Q: The target is the energy transducer TonB from an unclassified Dysgonomonas, possibly just one domain of it: MRIFKTTLLILLTTLAINLNAQNEIIINKALEIQCEEDSNEESTEEKPYVFVEQMPSFVGAEMAMVEFIHTNLVYPEEALKEGVQGRIVIRFVVTRDGDLTGITVLRGIGHGCDEEAVRIVESMPRWTPGSQNGVAVPVYYTLIVPFRLPAKDTGVAD

The starting design is an 86-residue minibinder: SSFDEEEIPLVQIIRQLYGYYIDGDEDIDLDVPGLSEEDIEELFELVDEVFEEDKFDEDDSYEEIEKKFEKIAEKFKEKKKKKKKQ

Folding the sequences together gives this model.
């Protein structure tokens, strides 16, 4: 326990308390970045909608999508061996053409399941695009993919 | 069928909010027609309430997950009715 360590701690806390000057530097840099972004915003960028009058849908509606996922899901060997179960949450964009892009795993369970959920989405047929005022537009979609071992475990080892 | 237009849009809103809730992106600016920022905050609270009940049981079927979205929609509609009576 030396005076040097106590003095250093006080100096560090004083520097933290004086973050006001650093906050102004960060704010000024943020203003500069915002000016650059304004200059780069001449190119129009279409952001996907989150909510539209007609949301996108899988062809054949929810029941067909559930059947597609169930039929195409291949339980990863690692997940089977370790008894891994859970919900994977995926977000993607349904384009105005009904293609699926920007596939992102928001919540994964690992053990190869995340990759399998992505593969299933990549294998889907073209969706019915979302629309606003009768015009097809790109829209985000959130998909939940449950990974469940069969209720009768004796059938799983086949 | 239980796929009426009124229920489907609210359930679809809740599904999208669930994605942001899971991502931890609660401060996103969502412009949802017919819903205030307070309504969206209430929906996030209902998502948290309903899905937190099951954090020990992760074997939900698709049907069970869909029923949770419907439960959230019903709870929200009930809260809106109480506020209108006041």
């Amino acid at each position: 326990m030396r005076i040097f360590k106590t003095t250093l701690l006080i100096l560090l806390t004083t520097l933290a308390i004086n973050l006001n000057a650093q906050n102004e530097i960060i704010i000024n840099k943020a203003l500069e970045i915002q000016c650059e972004e304004d200059s780069n915003e001449e190119s129009t960028e279409e952001k996907p909608y989150v909510f539209v009058e007609q949301m996108p849908s899988f062809v054949g509606a929810e029941m067909a999508m559930v059947e597609f996922i169930h039929t195409n899901l291949v339980y990863p060997e690692e997940a089977l061996k370790e008894g891994v179960q859970g919900r994977i949450v995926i977000r993607f964009v349904v384009t105005r053409d009904g293609d699926l892009t920007g596939i992102t795993v928001l919540r994964g369970i690992g053990h190869g399941c995340d990759e399998e959920a992505v593969r299933i989405v990549e294998s889907m047929p073209r969706w019915t695009p979302g629309s606003q005022n009768g015009v097809a537009v790109p829209v985000y979609y959130t998909l939940i993919v449950p990974f469940r071992l069969p209720a009768k475990d004796t059938g799983v080892a086949d | 069928s239980s796929f009426d237009e009124e229920e489907i849009p609210l359930v679809q809103i809740i599904r999208q909010l669930y994605g942001y809730y899971i991502d931890g992106d609660e401060d996103i600016d969502l412009d949802v027609p017919g819903l205030s920022e307070e309504d969206i905050e209430e929906l996030f609270e209902l998502v948290d309430e309903v899905f937190e009940e099951d954090k020990f049981d992760e074997d939900d079927s698709y049907e069970e997950i869909e029923k949770k979205f419907e439960k959230i929609a019903e709870k929200f509609k009930e809260k809106k009715k109480k506020k209108k009576k006041q």

What is the site like?

A: The target offers hydrophobic side chains, including V50, F51, M55, V89 and I144, a strand carrying Y140 and T142, and nearby arginines R87, R91, R107 and R148. The binder meets it with helices 1 and 3 and two loops. All structures and effects here are model predictions, untested by experiment.

Q: Starting from that design as the parent, would Q16V/E58K make a stronger or weaker binder?

A: Much weaker, by prediction, with no reliable pose. In helix 1, Q16 hydrogen-bonds to the backbone of target V50, Y140 and T142, which valine's side chain cannot do. Loop residue E58 only grazes the target, so losing Q16 is the likelier cause.

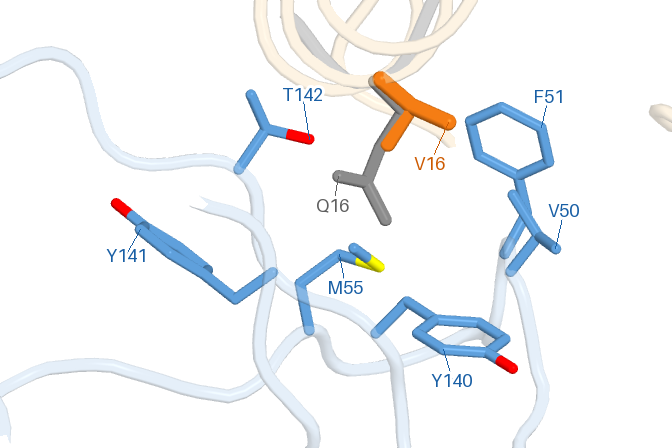
Q16V laid onto the parent's pose near target V50, Y140 and T142, with the old side chain gray, the new one orange and target residues blue. Each close-up shows one of several predicted models, with close polar atoms joined by dashes; the text follows the consensus of the predictions, so the two can differ.

Q: Does Q16Y bind more tightly or more loosely than the parent?

A: More loosely, the model says, and its placement is uncertain. Tyrosine probably cannot reproduce the amide's hydrogen bonds while fitting against target F51 and M55.

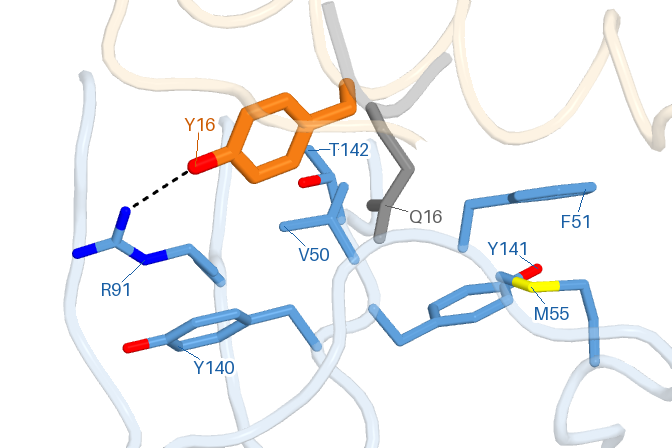
Q16Y beside target V50, F51, M55 and T142.

Q: Briefly: I22L/S61Y and binding?

A: Predicted to impair it, leaving no dependable pose. I22, in helix 1, rests on target L106 and R107, while loop residue S61 skims target R148. Either leucine's different branching or tyrosine's bulk could be responsible.

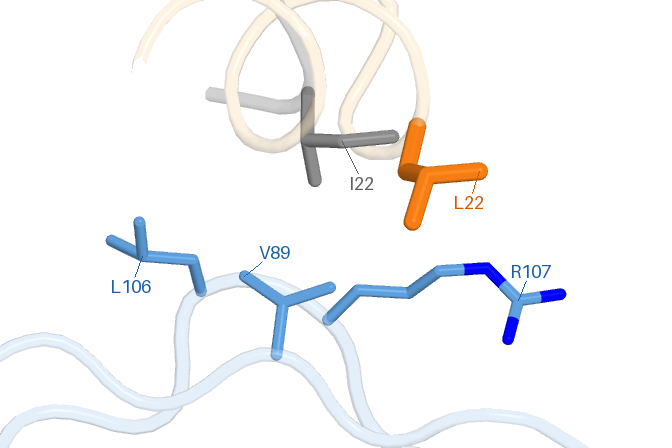
I22L with target V89, L106 and R107.

Q: Does Y18V/D60Q weaken or strengthen binding?

A: It weakens predicted binding greatly, and the docking is unresolved. Valine has less reach than Y18, which covers target V89 and I144 from helix 1. Glutamine removes loop residue D60's salt bridge with target R87. The two costs cannot be separated here.

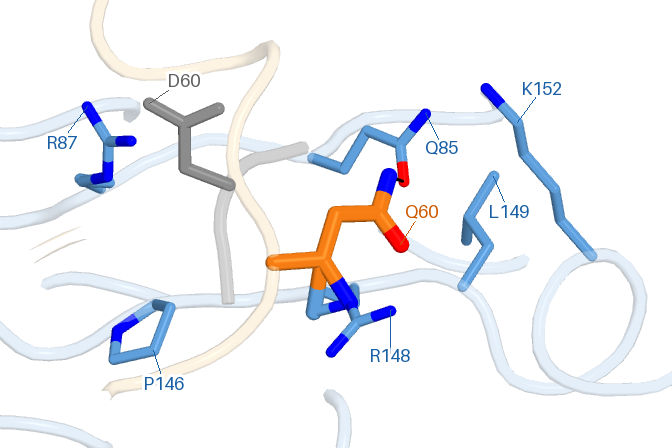
D60Q near target R87, P146 and R148.

Q: Does Q16M/E58I/D60E damage the interface?

A: Yes, modelled binding suffers, and no clear pose emerges. Methionine lacks Q16's amide, isoleucine removes a loop charge, and glutamate lengthens the acid facing target R87. The missing amide is a plausible cause, though it is not isolated.

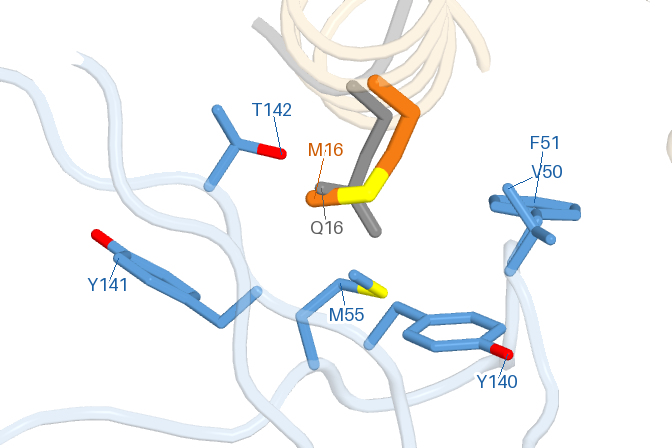
Q16M among target V50, M55, Y140 and T142.

Q: How would G19N change the interaction?

A: It is expected to weaken it, with the binder's position left in doubt. G19's backbone hydrogen-bonds to target R91, and a side chain here may obstruct helix 1's close approach.

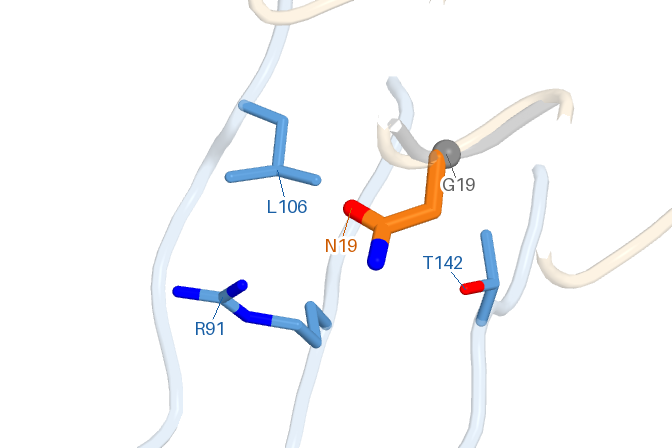
G19N near target R91, L106 and T142.

Q: With G19Y/I22W, would you call the binder stronger or weaker?

A: Far weaker in the prediction, without a trustworthy pose. Large rings replace a glycine beside target R91 and an isoleucine against target L106 and R107. Crowding at either position seems likely.

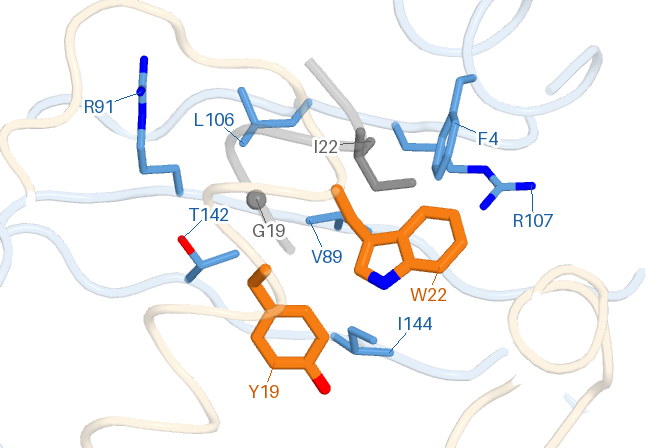
G19Y/I22W with target V89, R91, L106 and R107.

Q: Is binding tighter or looser with I22V?

A: Tighter, as computed, so this becomes the parent. Valine keeps target R107 and trades L106 for V89. In helix 3, binder Y62 gains packing and a hydrogen bond with target E62 while leaving target I69. A smaller side chain may let the binder seat better, consistent with the leucine and tryptophan variants.

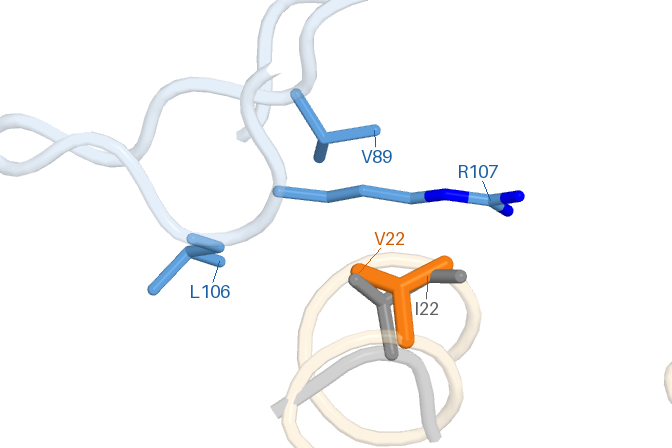
I22V against target V89, L106 and R107.

Q: What about R15K/Q16E/F69L and binding?

A: It is predicted to impair it severely, and the pose is unreliable. In the parent, R15 forms a salt bridge with target E62, and F69 in helix 3 covers target I144. Both replacements are smaller. Glutamate at 16 also lacks the amide's hydrogen-bond donor and may repel target backbone carbonyls.

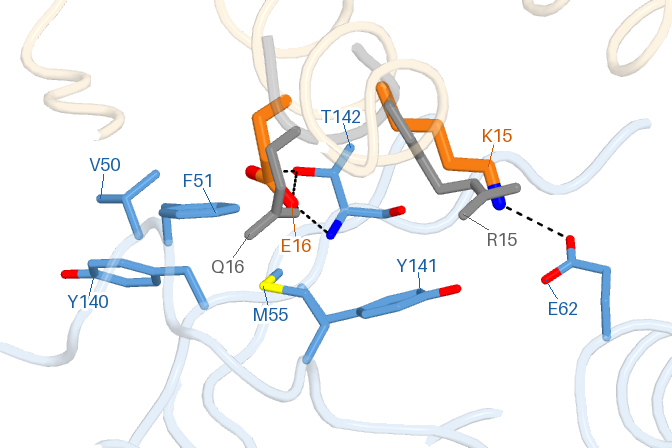
R15K/Q16E near target E62, Y140 and T142.

Q: Does Q16N/V32I strengthen binding or weaken it?

A: It weakens it in the model. Asparagine retains the hydrogen bonds to target V50, Y140 and T142 but loses the packing on F51 and M55. Binder loop residue 32 still touches target F51, now joined by binder P33, while binder D59 loses its backbone bond to target R148. An amide alone may not be enough at 16.

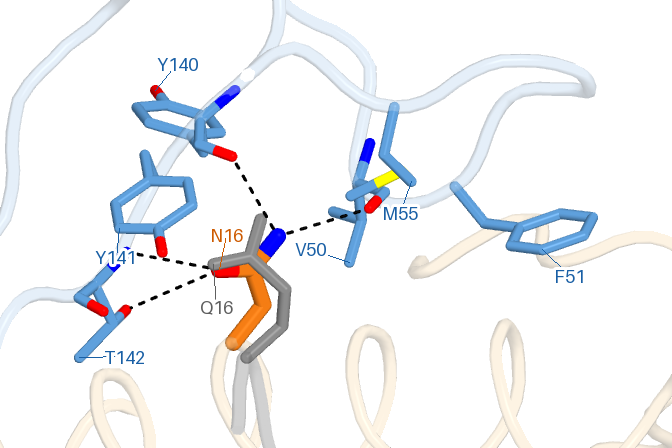
Q16N with target V50, F51, M55, Y140 and T142.

Q: Does Q12V/Q16F/Y20Q harm the interface?

A: No, predicted binding holds about level, and the parent stays. Valine at 12 keeps contact with target M55. Phenylalanine gives up Q16's hydrogen bonds but lies against target V50 and Y140, while glutamine at 20 swaps tyrosine's packing for a hydrogen bond to target R91. These helix 1 changes may offset one another, so the amide at 16 is replaceable in at least this combination.

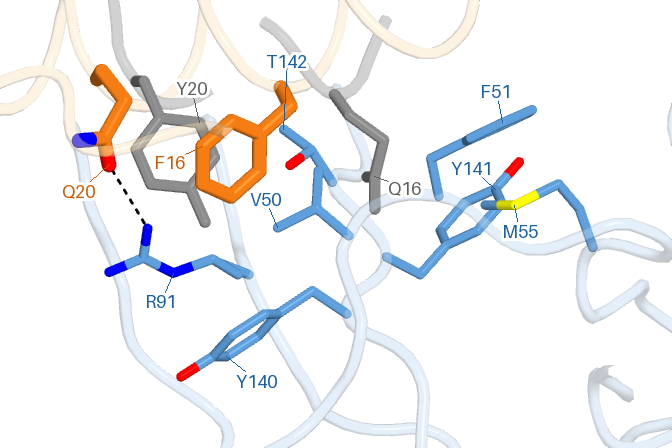
Q16F/Y20Q beside target V50, R91 and Y140.

Q: How would Y20K/L30W affect the interaction?

A: The model expects it to weaken, and the pose shifts. Y20 lies against target V50 and R91, whereas lysine finds no lasting partner, perhaps repelled by the arginine. In the binder's loop, tryptophan at 30 keeps target V50 but loses leucine's contact with F51.

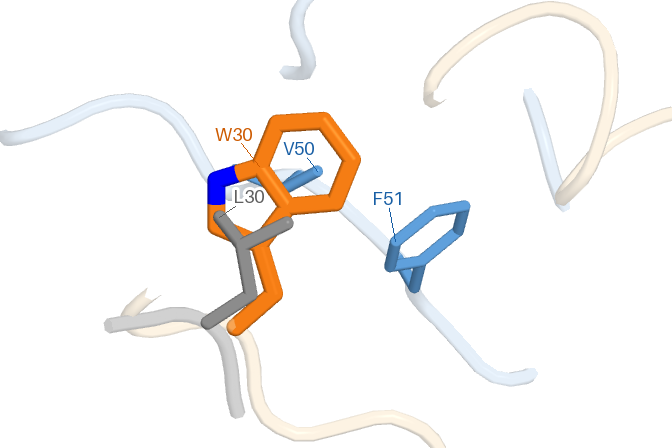
L30W next to target V50 and F51.

Q: Would E58D give a stronger or weaker binder?

A: Neither; predicted binding is comparable, and the parent is unchanged. E58's salt bridge with target R107 gives way to hydrogen bonds with target Q85 and the G86 backbone, and binder D57 gains a backbone bond to target R87. It looks like an even exchange.

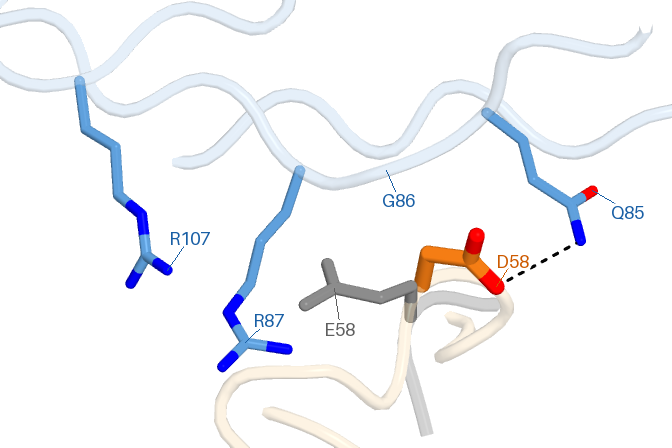
E58D near target Q85, G86, R87 and R107.

Q: Does P9D/I13L bind more tightly or more loosely?

A: More tightly, by prediction, and both mutations carry forward. Just before helix 1, aspartate touches target F51, where proline had no persistent contact. Leucine at 13 maintains isoleucine's contact with that ring, although binder Q16 loses its own. Binder D57 also gains a backbone bond to target R87. A better fit around F51 is plausible, but neither mutation can be credited alone.

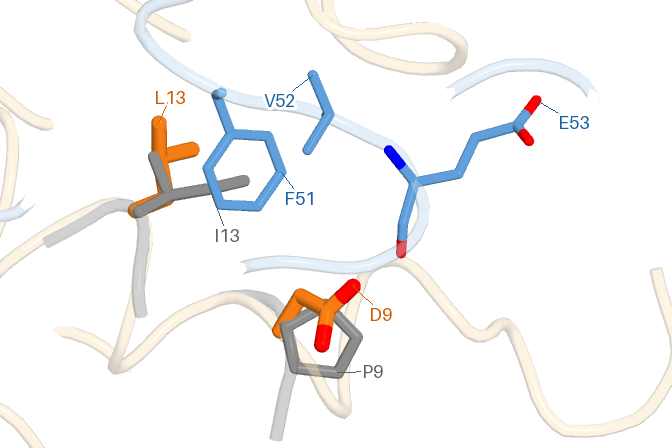
P9D/I13L around target F51.

Q: Briefly: E7S/D60L/E66S and binding?

A: Predicted to improve it, making this the new parent. Binder position 7 has no steady partner before or after. Leucine at 60 gives up the salt bridge and only brushes target R87, while serine at 66 removes a helix 3 acid close to target E62. Binder I8, R15 and Y20 gain packing on target F51, I144 and R91 respectively, though binder I65 leaves I144. Reduced repulsion may help, and the salt bridge appears dispensable in this setting.

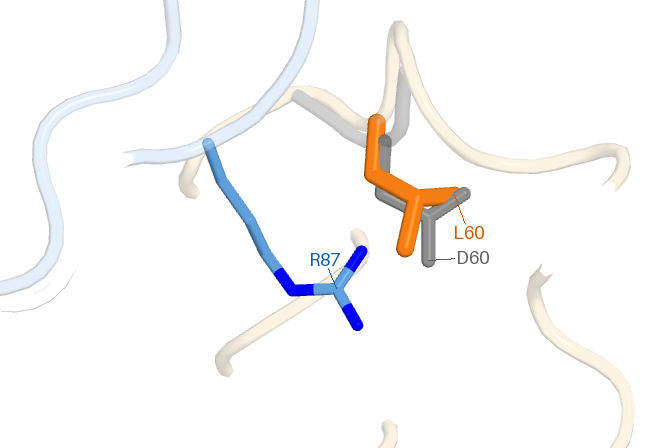
D60L beside target R87.

Q: Does E58L weaken or strengthen binding?

A: It weakens computed binding. In this parent, E58's backbone hydrogen-bonds to that of target G86. With leucine the bond disappears, leaving only glancing contacts, and binder Y20 loses its packing on target R91. An acid may hold the loop better beside the target's arginines, as aspartate's result also suggests.

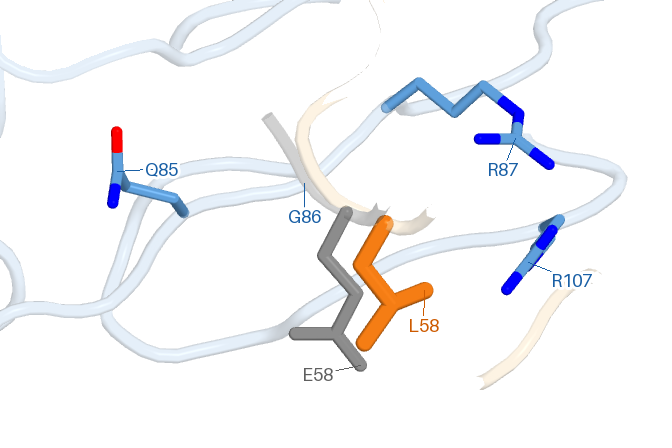
E58L near target G86, R87 and R107.

Q: Which design comes out best overall?

A: The one carrying E7S/P9D/I13L/I22V/D60L/E66S, predicted to bind far better than the start, with a confidently modelled interface: SSFDEESIDLVQLIRQLYGYYVDGDEDIDLDVPGLSEEDIEELFELVDEVFEEDKFDEDLSYEEISKKFEKIAEKFKEKKKKKKKQ

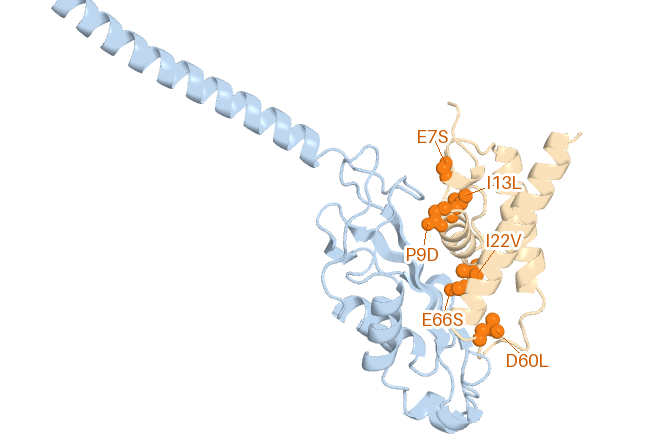
The final complex, with the target pale blue, the binder pale orange and side chains that differ from the start as orange spheres.

Q: What does this target want from a binder?

A: The predictions favor an interface built on helix 1. Glutamine at binder position 16 bonds to target V50, Y140 and T142 while reaching M55; only a phenylalanine variant with two other mutations matches it. Hydrophobic binder residues at 8, 13, 30 and 32 surround target F51 and V50. Binder R15, Y18 and F69 cover target I144, and binder Y20 lies against target V50 and R91. Small side chains suit binder positions 19 and 22, namely glycine and valine, and an acid suits 58.

They disfavor added bulk at 19 or 22, most replacements at 16, and leucine at 58. On less direct evidence, they also discourage lysine facing target R91 and an acid at binder position 66, close to target E62.